User: The target is a response regulator from Pseudomonas, possibly just one domain of it.

Target sequence: MFNALVVDDHPFIRASVKMVLAAAGFEVVAEADNGVDAVQLARELKPELILLDISMPLLDGLGVISRVTELRLPSKILVLTALEPAFYAKRCMSAGAHGYRSKSEDVKELSKAIKVIMDGDTRFPMLASSSFRGIDVDSSEQELV

Starting minibinder: SFFSRFLDVSRQLEEKGDPGVEILKAEFEPRRDGDIPYDVIIIYYRKPSGEEDVFTAYFLANQ

A model of the two together, with the target as the first chain:
């Protein structure tokens, strides 16, 4: 039985995510509704999976990813969010996340991503940087998303 | 989507005058009415007053 931490500021989303995780064989050992608590709980509990929304008050989700990675916690980080993958998926990947899924997708995509990540791989949306063909490379940003 | 249905339940509870609830338990049940599949979301919740209640929402299943 793997342990999971669910991080989202919406209680109904947390309830729905817990149902998906239970079906995937996880025990949800804690929930957080902000990034500061999320980092503290991840440090204390060292869950195998953190399911994380990146749009939250206090410390945002990119900050959570960076802190968990800097602390070298063993946790896999799967982002589940409504934010556009074109702008955020690459940043999450660069910060150390293991996957990124949208709340608007079929729930089976989340289930697949969980399995892929727990098997030791990564799962990010296939976003062609070529959709910005002719766009100057942003000197302050990552290459791809 | 699955997640948007839970957000819709949250909105329906606010509209009936029960905002800011604590969720005690959530259930998701596929059902059928003849040949028409639908899904049921059942939320067991506590109001800020401490009173407990149950809310049931129905959604047509997409095929």
């Amino acid at each position: 039985m793997f342990n999971a931490l669910v991080v989202d500021d919406h209680p109904f989303i947390r309830a729905s995510v817990k149902m998906v995780l239970a079906a995937a064989g996880f025990e949800v050992v804690a929930e957080a509704d902000n990034g500061v608590d999320a980092v503290q709980l991840a440090r204390e509990l060292k869950p195998e999976l953190i399911l994380l929304d990146i749009s939250m008050p206090l410390l945002d989700g990119l900050g959570v990813i960076s802190r968990v990675t800097e602390l070298r916690l063993p946790s896999k980080i799967l982002v589940l969010t409504a934010l556009e993958p074109a702008f955020y998926a690459k940043r999450c990947m660069s910060a150390g996340a293991h996957g990124y899924r949208s709340k608007s997708e079929d729930v089976k995509e989340l289930s697949k991503a969980i399995k892929v990540i727990m098997d030791g791989d990564t799962r990010f949306p296939m976003l062609a940087s070529s959709s910005f063909r002719g766009i100057d490379v942003d000197s302050s940003e990552q290459e791809l998303v | 989507s699955f997640f948007s249905r839970f957000l819709d339940v949250s909105r329906q509870l606010e509209e009936k005058g029960d905002p800011g609830v604590e969720i005690l338990k959530a259930e998701f049940e596929p059902r059928r009415d003849g040949d028409i599949p639908y899904d049921v979301i059942i939320i067991y919740y506590r109001k800020p007053s401490g009173e407990e209640d149950v809310f049931t929402a129905y959604f047509l299943a997409n095929q």

All the structures and binding outcomes here are computed predictions, and none is a measurement.

In the first trial, what do Phe6Ser and Leu13Phe do to the binder?

Model: The variant is predicted to bind far worse, so the starting design remains the parent. Both positions lie in the binder's first helix, where Phe6 rests against the target's Phe12, Ser16 and Met19, and Leu13 also meets Phe12. The variant has no reliable placement on the target. A small, polar serine probably cannot cover the surface that the ring did, though the added bulk at position 13 may contribute.

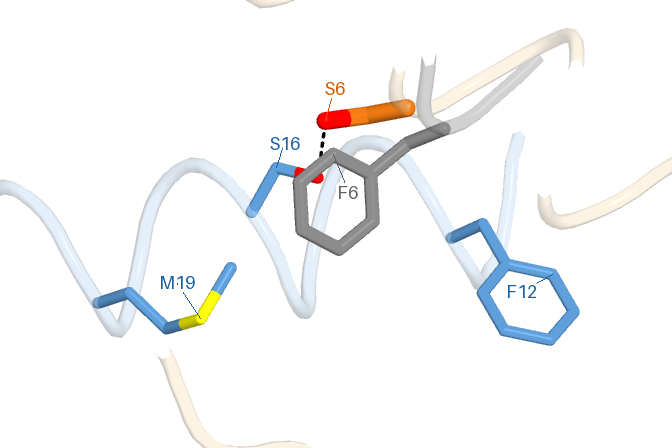
Phe6Ser beside the target's Phe12, Ser16 and Met19, with the old side chain gray, the new one orange and target residues blue. Only one of the repeated predictions is pictured each time, with dashes for its possible hydrogen bonds; the text goes by what most predictions agree on, which may be fewer bonds.

User: What about Glu27Ser with Ile43Glu?

Model: These substitutions are predicted to destabilize the complex severely, and both are dropped. Glu27, on the binder's first strand, only grazes the target's Met19, while Ile43, on the second, lies against the target's Phe12. No dependable pose emerges. The likelier culprit is glutamate, which puts a charge where a hydrophobic side chain met an aromatic ring.

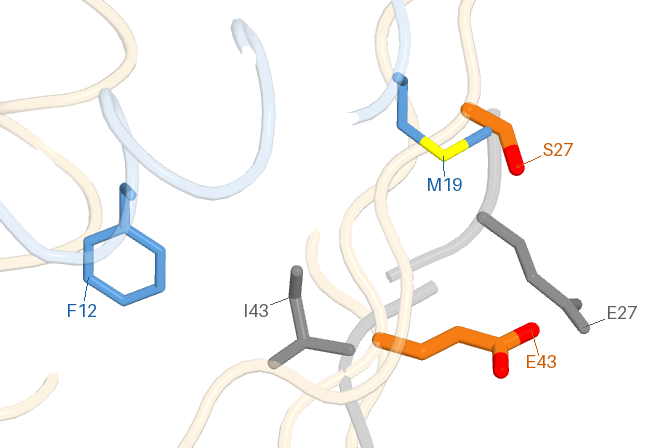
Ile43Glu and Glu27Ser with the target's Phe12 and Met19.

User: How does the combination of Phe2Asn, Val21Asp, Ala26Tyr and Phe28Val fare?

Model: It is predicted to bind much worse, and the parent stays. In the parent, Phe2 covers the target's Ser16, Val20 and Val107, and the loop residue Val21 touches its Phe12. Phe28 leans on the target's Met19, and Ala26 skims its Ala15 and Met19. The variant's position is uncertain. Making two hydrophobic contacts polar while resizing two others offers several possible causes.

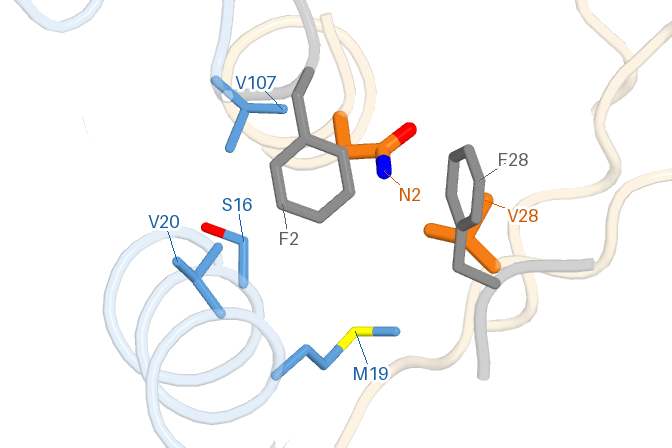
Phe2Asn and Phe28Val, overlaid on the parent's pose, with the target's Ser16, Met19, Val20 and Val107.

User: And Phe3Tyr with Val21Ile?

Model: This pair is predicted to bind far worse and is discarded. The binder's Phe3 nestles among the target's Ser16, Val17, Leu80, Lys103, Val107 and Leu110, whereas Tyr3 keeps only Leu80 and Lys103. The binder's Ser1 also loses its hydrogen bond to the backbone of Lys103. Since Ile21 still touches the target's Phe12, suspicion falls on the tyrosine, whose hydroxyl may fit poorly in a largely nonpolar pocket.

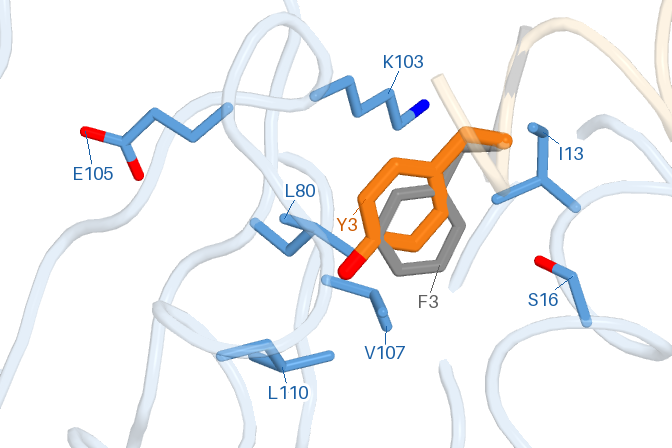
Phe3Tyr among target residues including Ser16, Leu80, Lys103, Val107 and Leu110.

User: What happens with Phe2Leu and Ile23Leu?

Model: They are predicted to destabilize the complex greatly, so neither is kept. Leu2 holds on to the target's Ser16 but loses Val20 and Val107. On the first strand, Ile23 spanned the target's Pro11, Phe12 and Ala15, while Leu23 reaches only Phe12. The binder's Phe3 picks up the target's Val20, and Phe6 its Ala15, apparently without compensating. Both replacements are hydrophobic, which suggests that shape matters too.

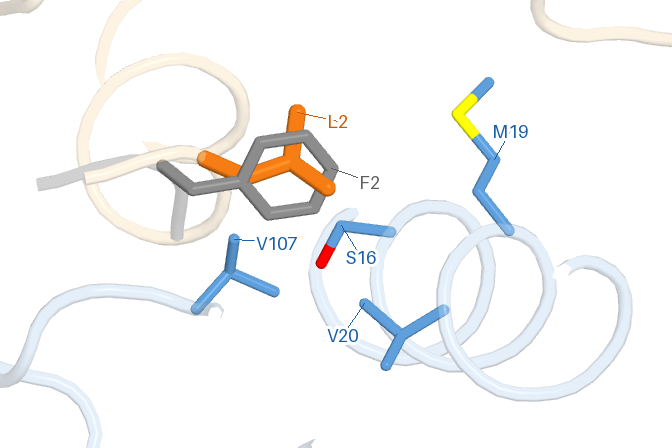
Phe2Leu with the target's Ser16, Met19, Val20 and Val107.

User: Suppose the first helix takes Phe2Ala, Phe6Tyr, Leu7Phe and Val9Ala.

Model: That design is predicted to bind far worse, leaving the parent unchanged. No trustworthy arrangement is found. Alanine removes the ring at position 2 and shortens Val9, which touched the target's Phe12. Tyr6 adds a hydroxyl near that same residue, and Phe7 puts a ring where leucine met the target's His10 and Ile13. These effects cannot be separated.

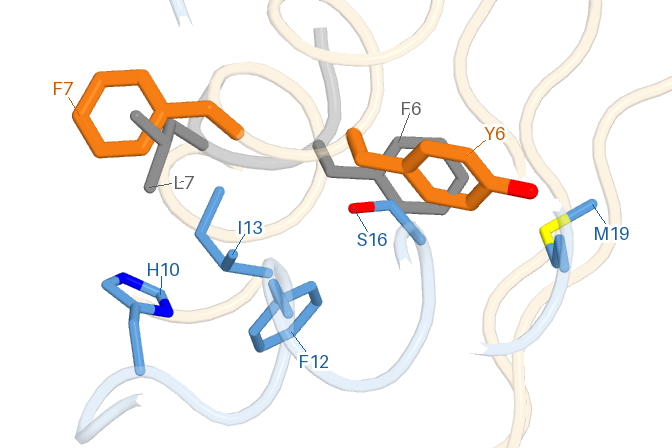
Phe6Tyr and Leu7Phe, overlaid on the parent's pose, with the target's His10, Phe12, Ile13, Ser16 and Met19.

User: What comes of Ser10Phe, Val21Met, Ala26Trp and Ile43Val?

Model: The set is predicted to destabilize the complex badly and is not adopted. The binder's Ser10, Val21 and Ile43 all border the target's Phe12, and Ala26 sits at the edge of its Ala15 and Met19. Large rings replacing serine and alanine could crowd the interface, but without a credible pose that is conjecture.

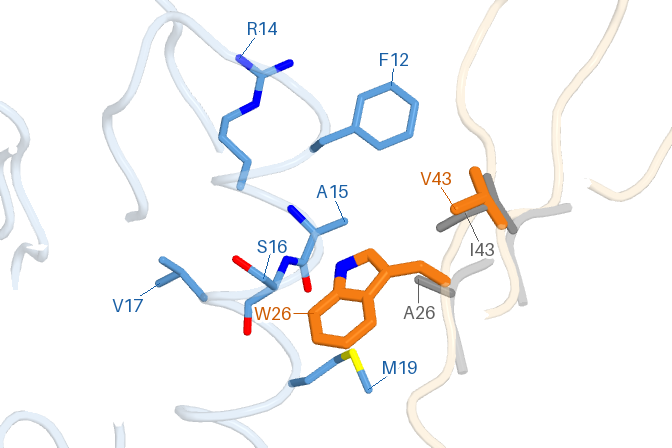
Ala26Trp and Ile43Val, overlaid on the parent's pose, near the target's Phe12, Ala15, Ser16 and Met19.

User: How about Phe2Met with Glu27Asn?

Model: It is predicted to bind much worse, so the parent stands. The variant cannot be placed with confidence. Because Glu27 had only a glancing contact with the target's Met19, the lost ring seems the stronger explanation. Flexible methionine may not reproduce phenylalanine's broad contact with the target's Val20 and Val107.

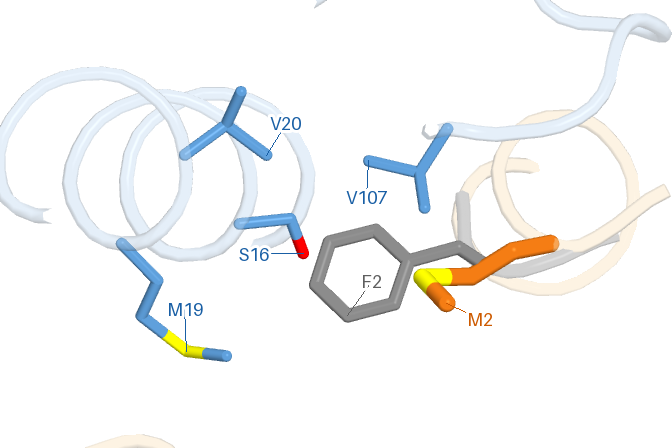
Phe2Met beside the target's Ser16, Met19, Val20 and Val107.

User: What is the result of Leu7Pro and Glu27Ile?

Model: Together they are predicted to destabilize the complex sharply, and they are set aside. No clear binding pose remains. Proline lacks the backbone NH that a helix uses for hydrogen bonding, so it may distort the binder's helix as well as give up leucine's contact with the target's His10 and Ile13. The role of Ile27, near the target's Met19, is unresolved.

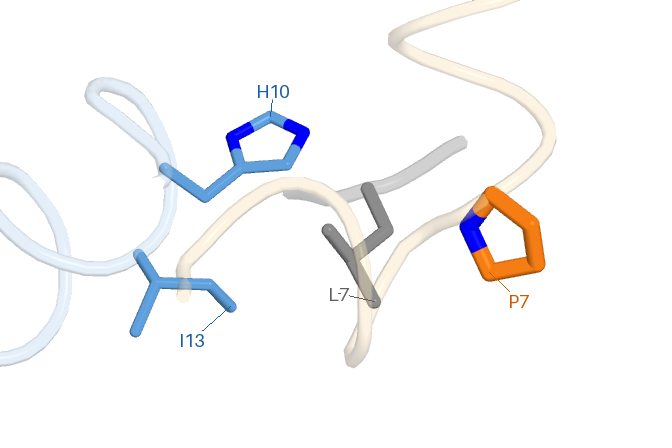
Leu7Pro, overlaid on the parent's pose, with the target's His10 and Ile13.

User: And Ala26Val with Ile43Glu?

Model: This variant is predicted to bind far worse and is dropped. Its placement is unreliable, as with the earlier Ile43Glu variant. That repetition strengthens the case against a charge at this position beside the target's Phe12, although valine could also crowd the target's Ala15 and Met19.

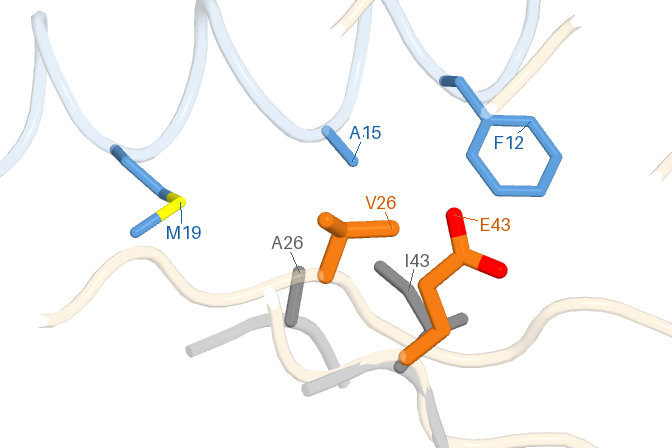
Ala26Val and Ile43Glu, overlaid on the parent's pose, with the target's Phe12, Ala15 and Met19.

User: What do Gly20Asn and Ile23Val do?

Model: They are predicted to stabilize the complex, and this design becomes the parent. Val23 keeps isoleucine's contacts with the target's Pro11, Phe12 and Ala15. Both side chains branch at the beta carbon, a shape that suits strands. Position 20, in a binder loop, has no lasting target contact before or after. The contacts therefore do not explain the gain, and neither substitution can claim it alone.

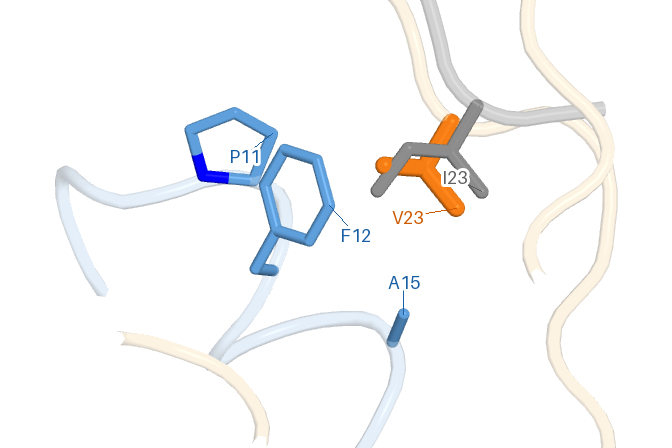
Ile23Val with the target's Pro11, Phe12 and Ala15.

User: On that parent, what about Phe2Ile and Val23Leu?

Model: The pair is predicted to bind far worse and is not carried forward. Ile2 retains the target's Ser16 and Val107 but loses Val20, while the binder's Phe3 trades Val107 for Val20. Leu23 again meets only the target's Phe12, giving up Pro11 and Ala15. Beta branching may matter at position 23, though both leucine variants also lack Phe2.

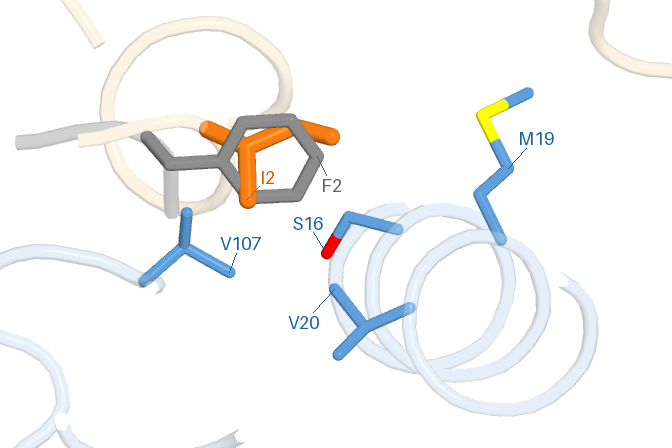
Phe2Ile beside the target's Ser16, Met19, Val20 and Val107.

User: How do Leu7Phe and Ala26Pro turn out?

Model: They are predicted to destabilize the complex greatly, so the parent is retained. The variant has no well-defined pose. Phenylalanine may be too bulky for leucine's place against the target's His10 and Ile13, and proline could disrupt the binder's first strand near the target's Ala15 and Met19. Either might suffice.

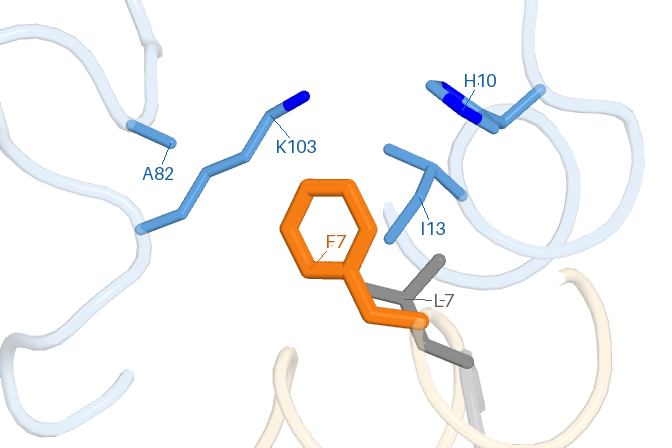
Leu7Phe with the target's His10, Ile13, Ala82 and Lys103.

User: What about Arg5Gln with Ser10Glu?

Model: This design is predicted to bind worse and is not kept. Glu10 preserves serine's contact with the target's Phe12 and adds a hydrogen bond to its His10, but the binder's Ser1 no longer rests on the target's Ser104. Neither arginine nor glutamine at helix position 5 steadily touches the target. A new hydrogen bond evidently does not guarantee a predicted gain.

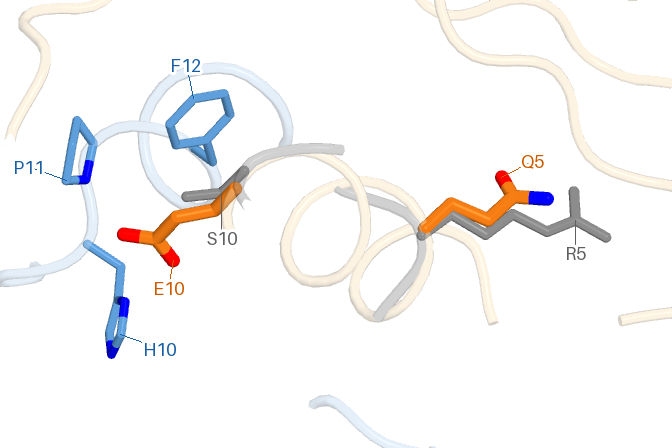
Ser10Glu and Arg5Gln, shown with the target's His10, Pro11 and Phe12.

User: And Phe28Tyr with Asp33Ile?

Model: The result is predicted to bind better and takes over as the parent. Tyr28 lies against the target's Met19 just as phenylalanine did, and position 33 makes no persistent target contact in either form. Isoleucine generally suits a strand better than aspartate, so it might steady the binder's fold, but the contacts leave the gain unexplained.

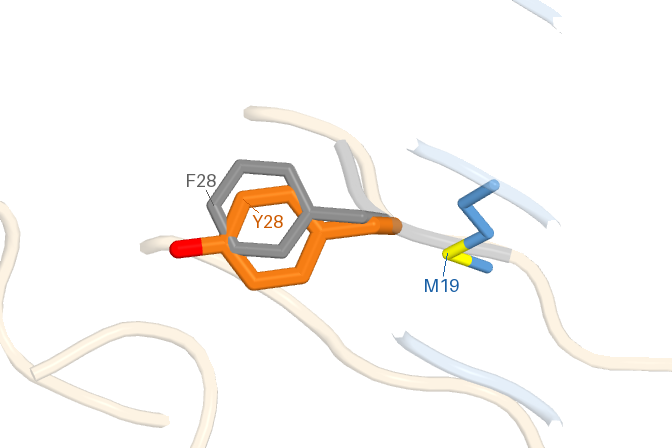
Phe28Tyr next to the target's Met19.

User: What follows from Phe2Tyr, Leu7Glu, Val9Phe and Glu27Tyr?

Model: The combination is predicted to destabilize the complex severely and is discarded. No convincing pose is found. Tyr2 brings a hydroxyl to the site by the target's Val20 and Val107, and Glu7 brings a charge toward its Ile13. Phe9 and Tyr27 add rings near the target's Phe12 and Met19, respectively. Polarity and crowding are both plausible causes.

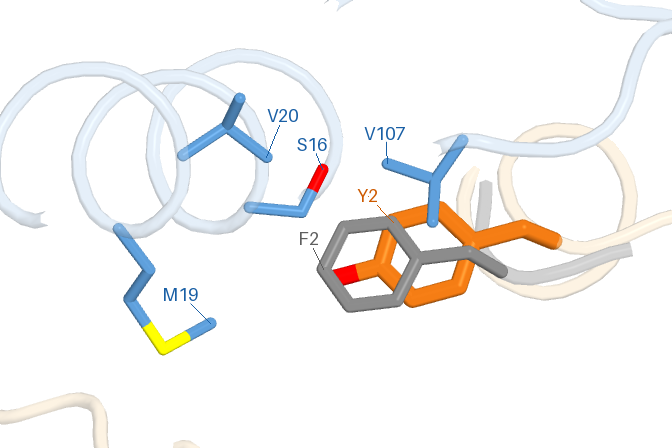
Phe2Tyr with the target's Ser16, Met19, Val20 and Val107.

User: What does Ser10Glu do alongside Ile43Val?

Model: The pair is predicted to bind far worse, so the parent holds. Both new side chains still touch the target's Phe12, but Glu10 forms no hydrogen bond to the target's His10 here. An unpartnered charge beside a ring could be costly, though the contacts alone do not account for so large a drop.

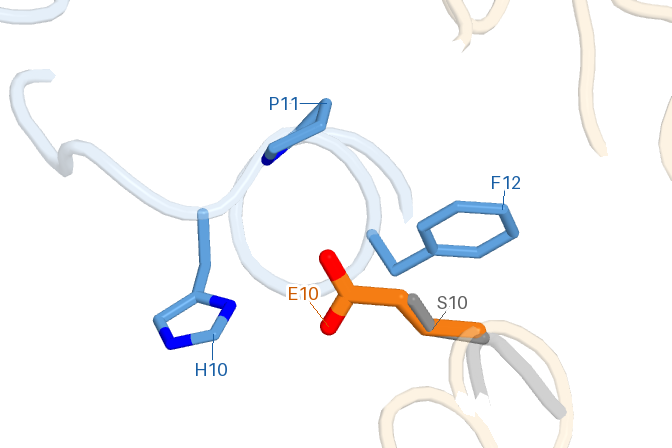
Ser10Glu beside the target's His10, Pro11 and Phe12.

User: And Val9Ala, Ser10Glu, Ile42Thr and Ile43Val together?

Model: This set is predicted to stabilize the complex, and all four are kept. Where serine touched only the target's Phe12, Glu10 lies against His10, Pro11 and Phe12, hydrogen bonding to His10 and to the backbone of Phe12. Ala9 and Val43 keep their Phe12 contacts, while position 42, on the second strand, still has no steady contact. The binder's Val21 loses the target's Phe12, and Tyr28 loses its Met19.

Only Val9Ala and Ile42Thr distinguish this design from the previous trial, so one or both reverse the outcome. Perhaps the smaller alanine lets the helix settle where glutamate can find partners.

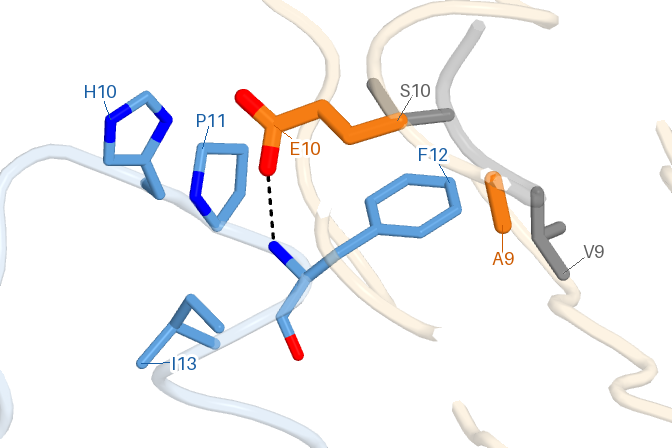
Ser10Glu and Val9Ala with the target's His10, Pro11, Phe12 and Ile13.

User: Which design is best overall?

Model: That one, which is predicted to bind far better than the start, with a confidently modelled interface. It carries Val9Ala, Ser10Glu, Gly20Asn, Ile23Val, Phe28Tyr, Asp33Ile, Ile42Thr and Ile43Val.

Final sequence: SFFSRFLDAERQLEEKGDPNVEVLKAEYEPRRIGDIPYDVITVYYRKPSGEEDVFTAYFLANQ

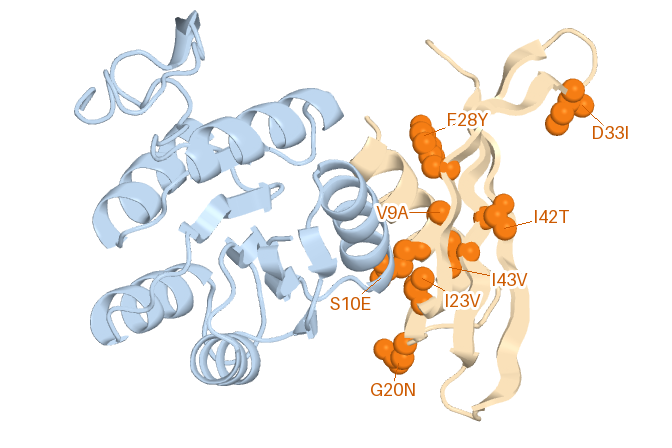
The whole final complex, with the target pale blue, the binder pale orange and side chains that differ from the start as orange spheres.

User: What does this target want from a binder?

Model: The predictions favor a hydrophobic helix face with phenylalanine at binder positions 2, 3 and 6. Phe2 covers the target's Val20 and Val107, Phe3 fills the pocket lined by Val17, Leu80 and Leu110, and Phe6 spans Phe12 to Met19. Leu7 meets the target's His10 and Ile13, and Ser1 hydrogen bonds to its Lys103 backbone.

Around the target's Phe12, they favor nonpolar side chains of modest size: the binder's Ala9, Leu13, and beta-branched Val23 and Val43. Glutamate at position 10 is favored only in the company of Ala9 and Thr42, where it hydrogen bonds to both His10 and the Phe12 backbone on the target.

They disfavor replacing the three phenylalanines or Leu7, even conservatively, along with leucine at 23, glutamate at 43, larger residues at 26, and proline in the helix or first strand. Every substitution came with others, so these preferences are inferred from combinations.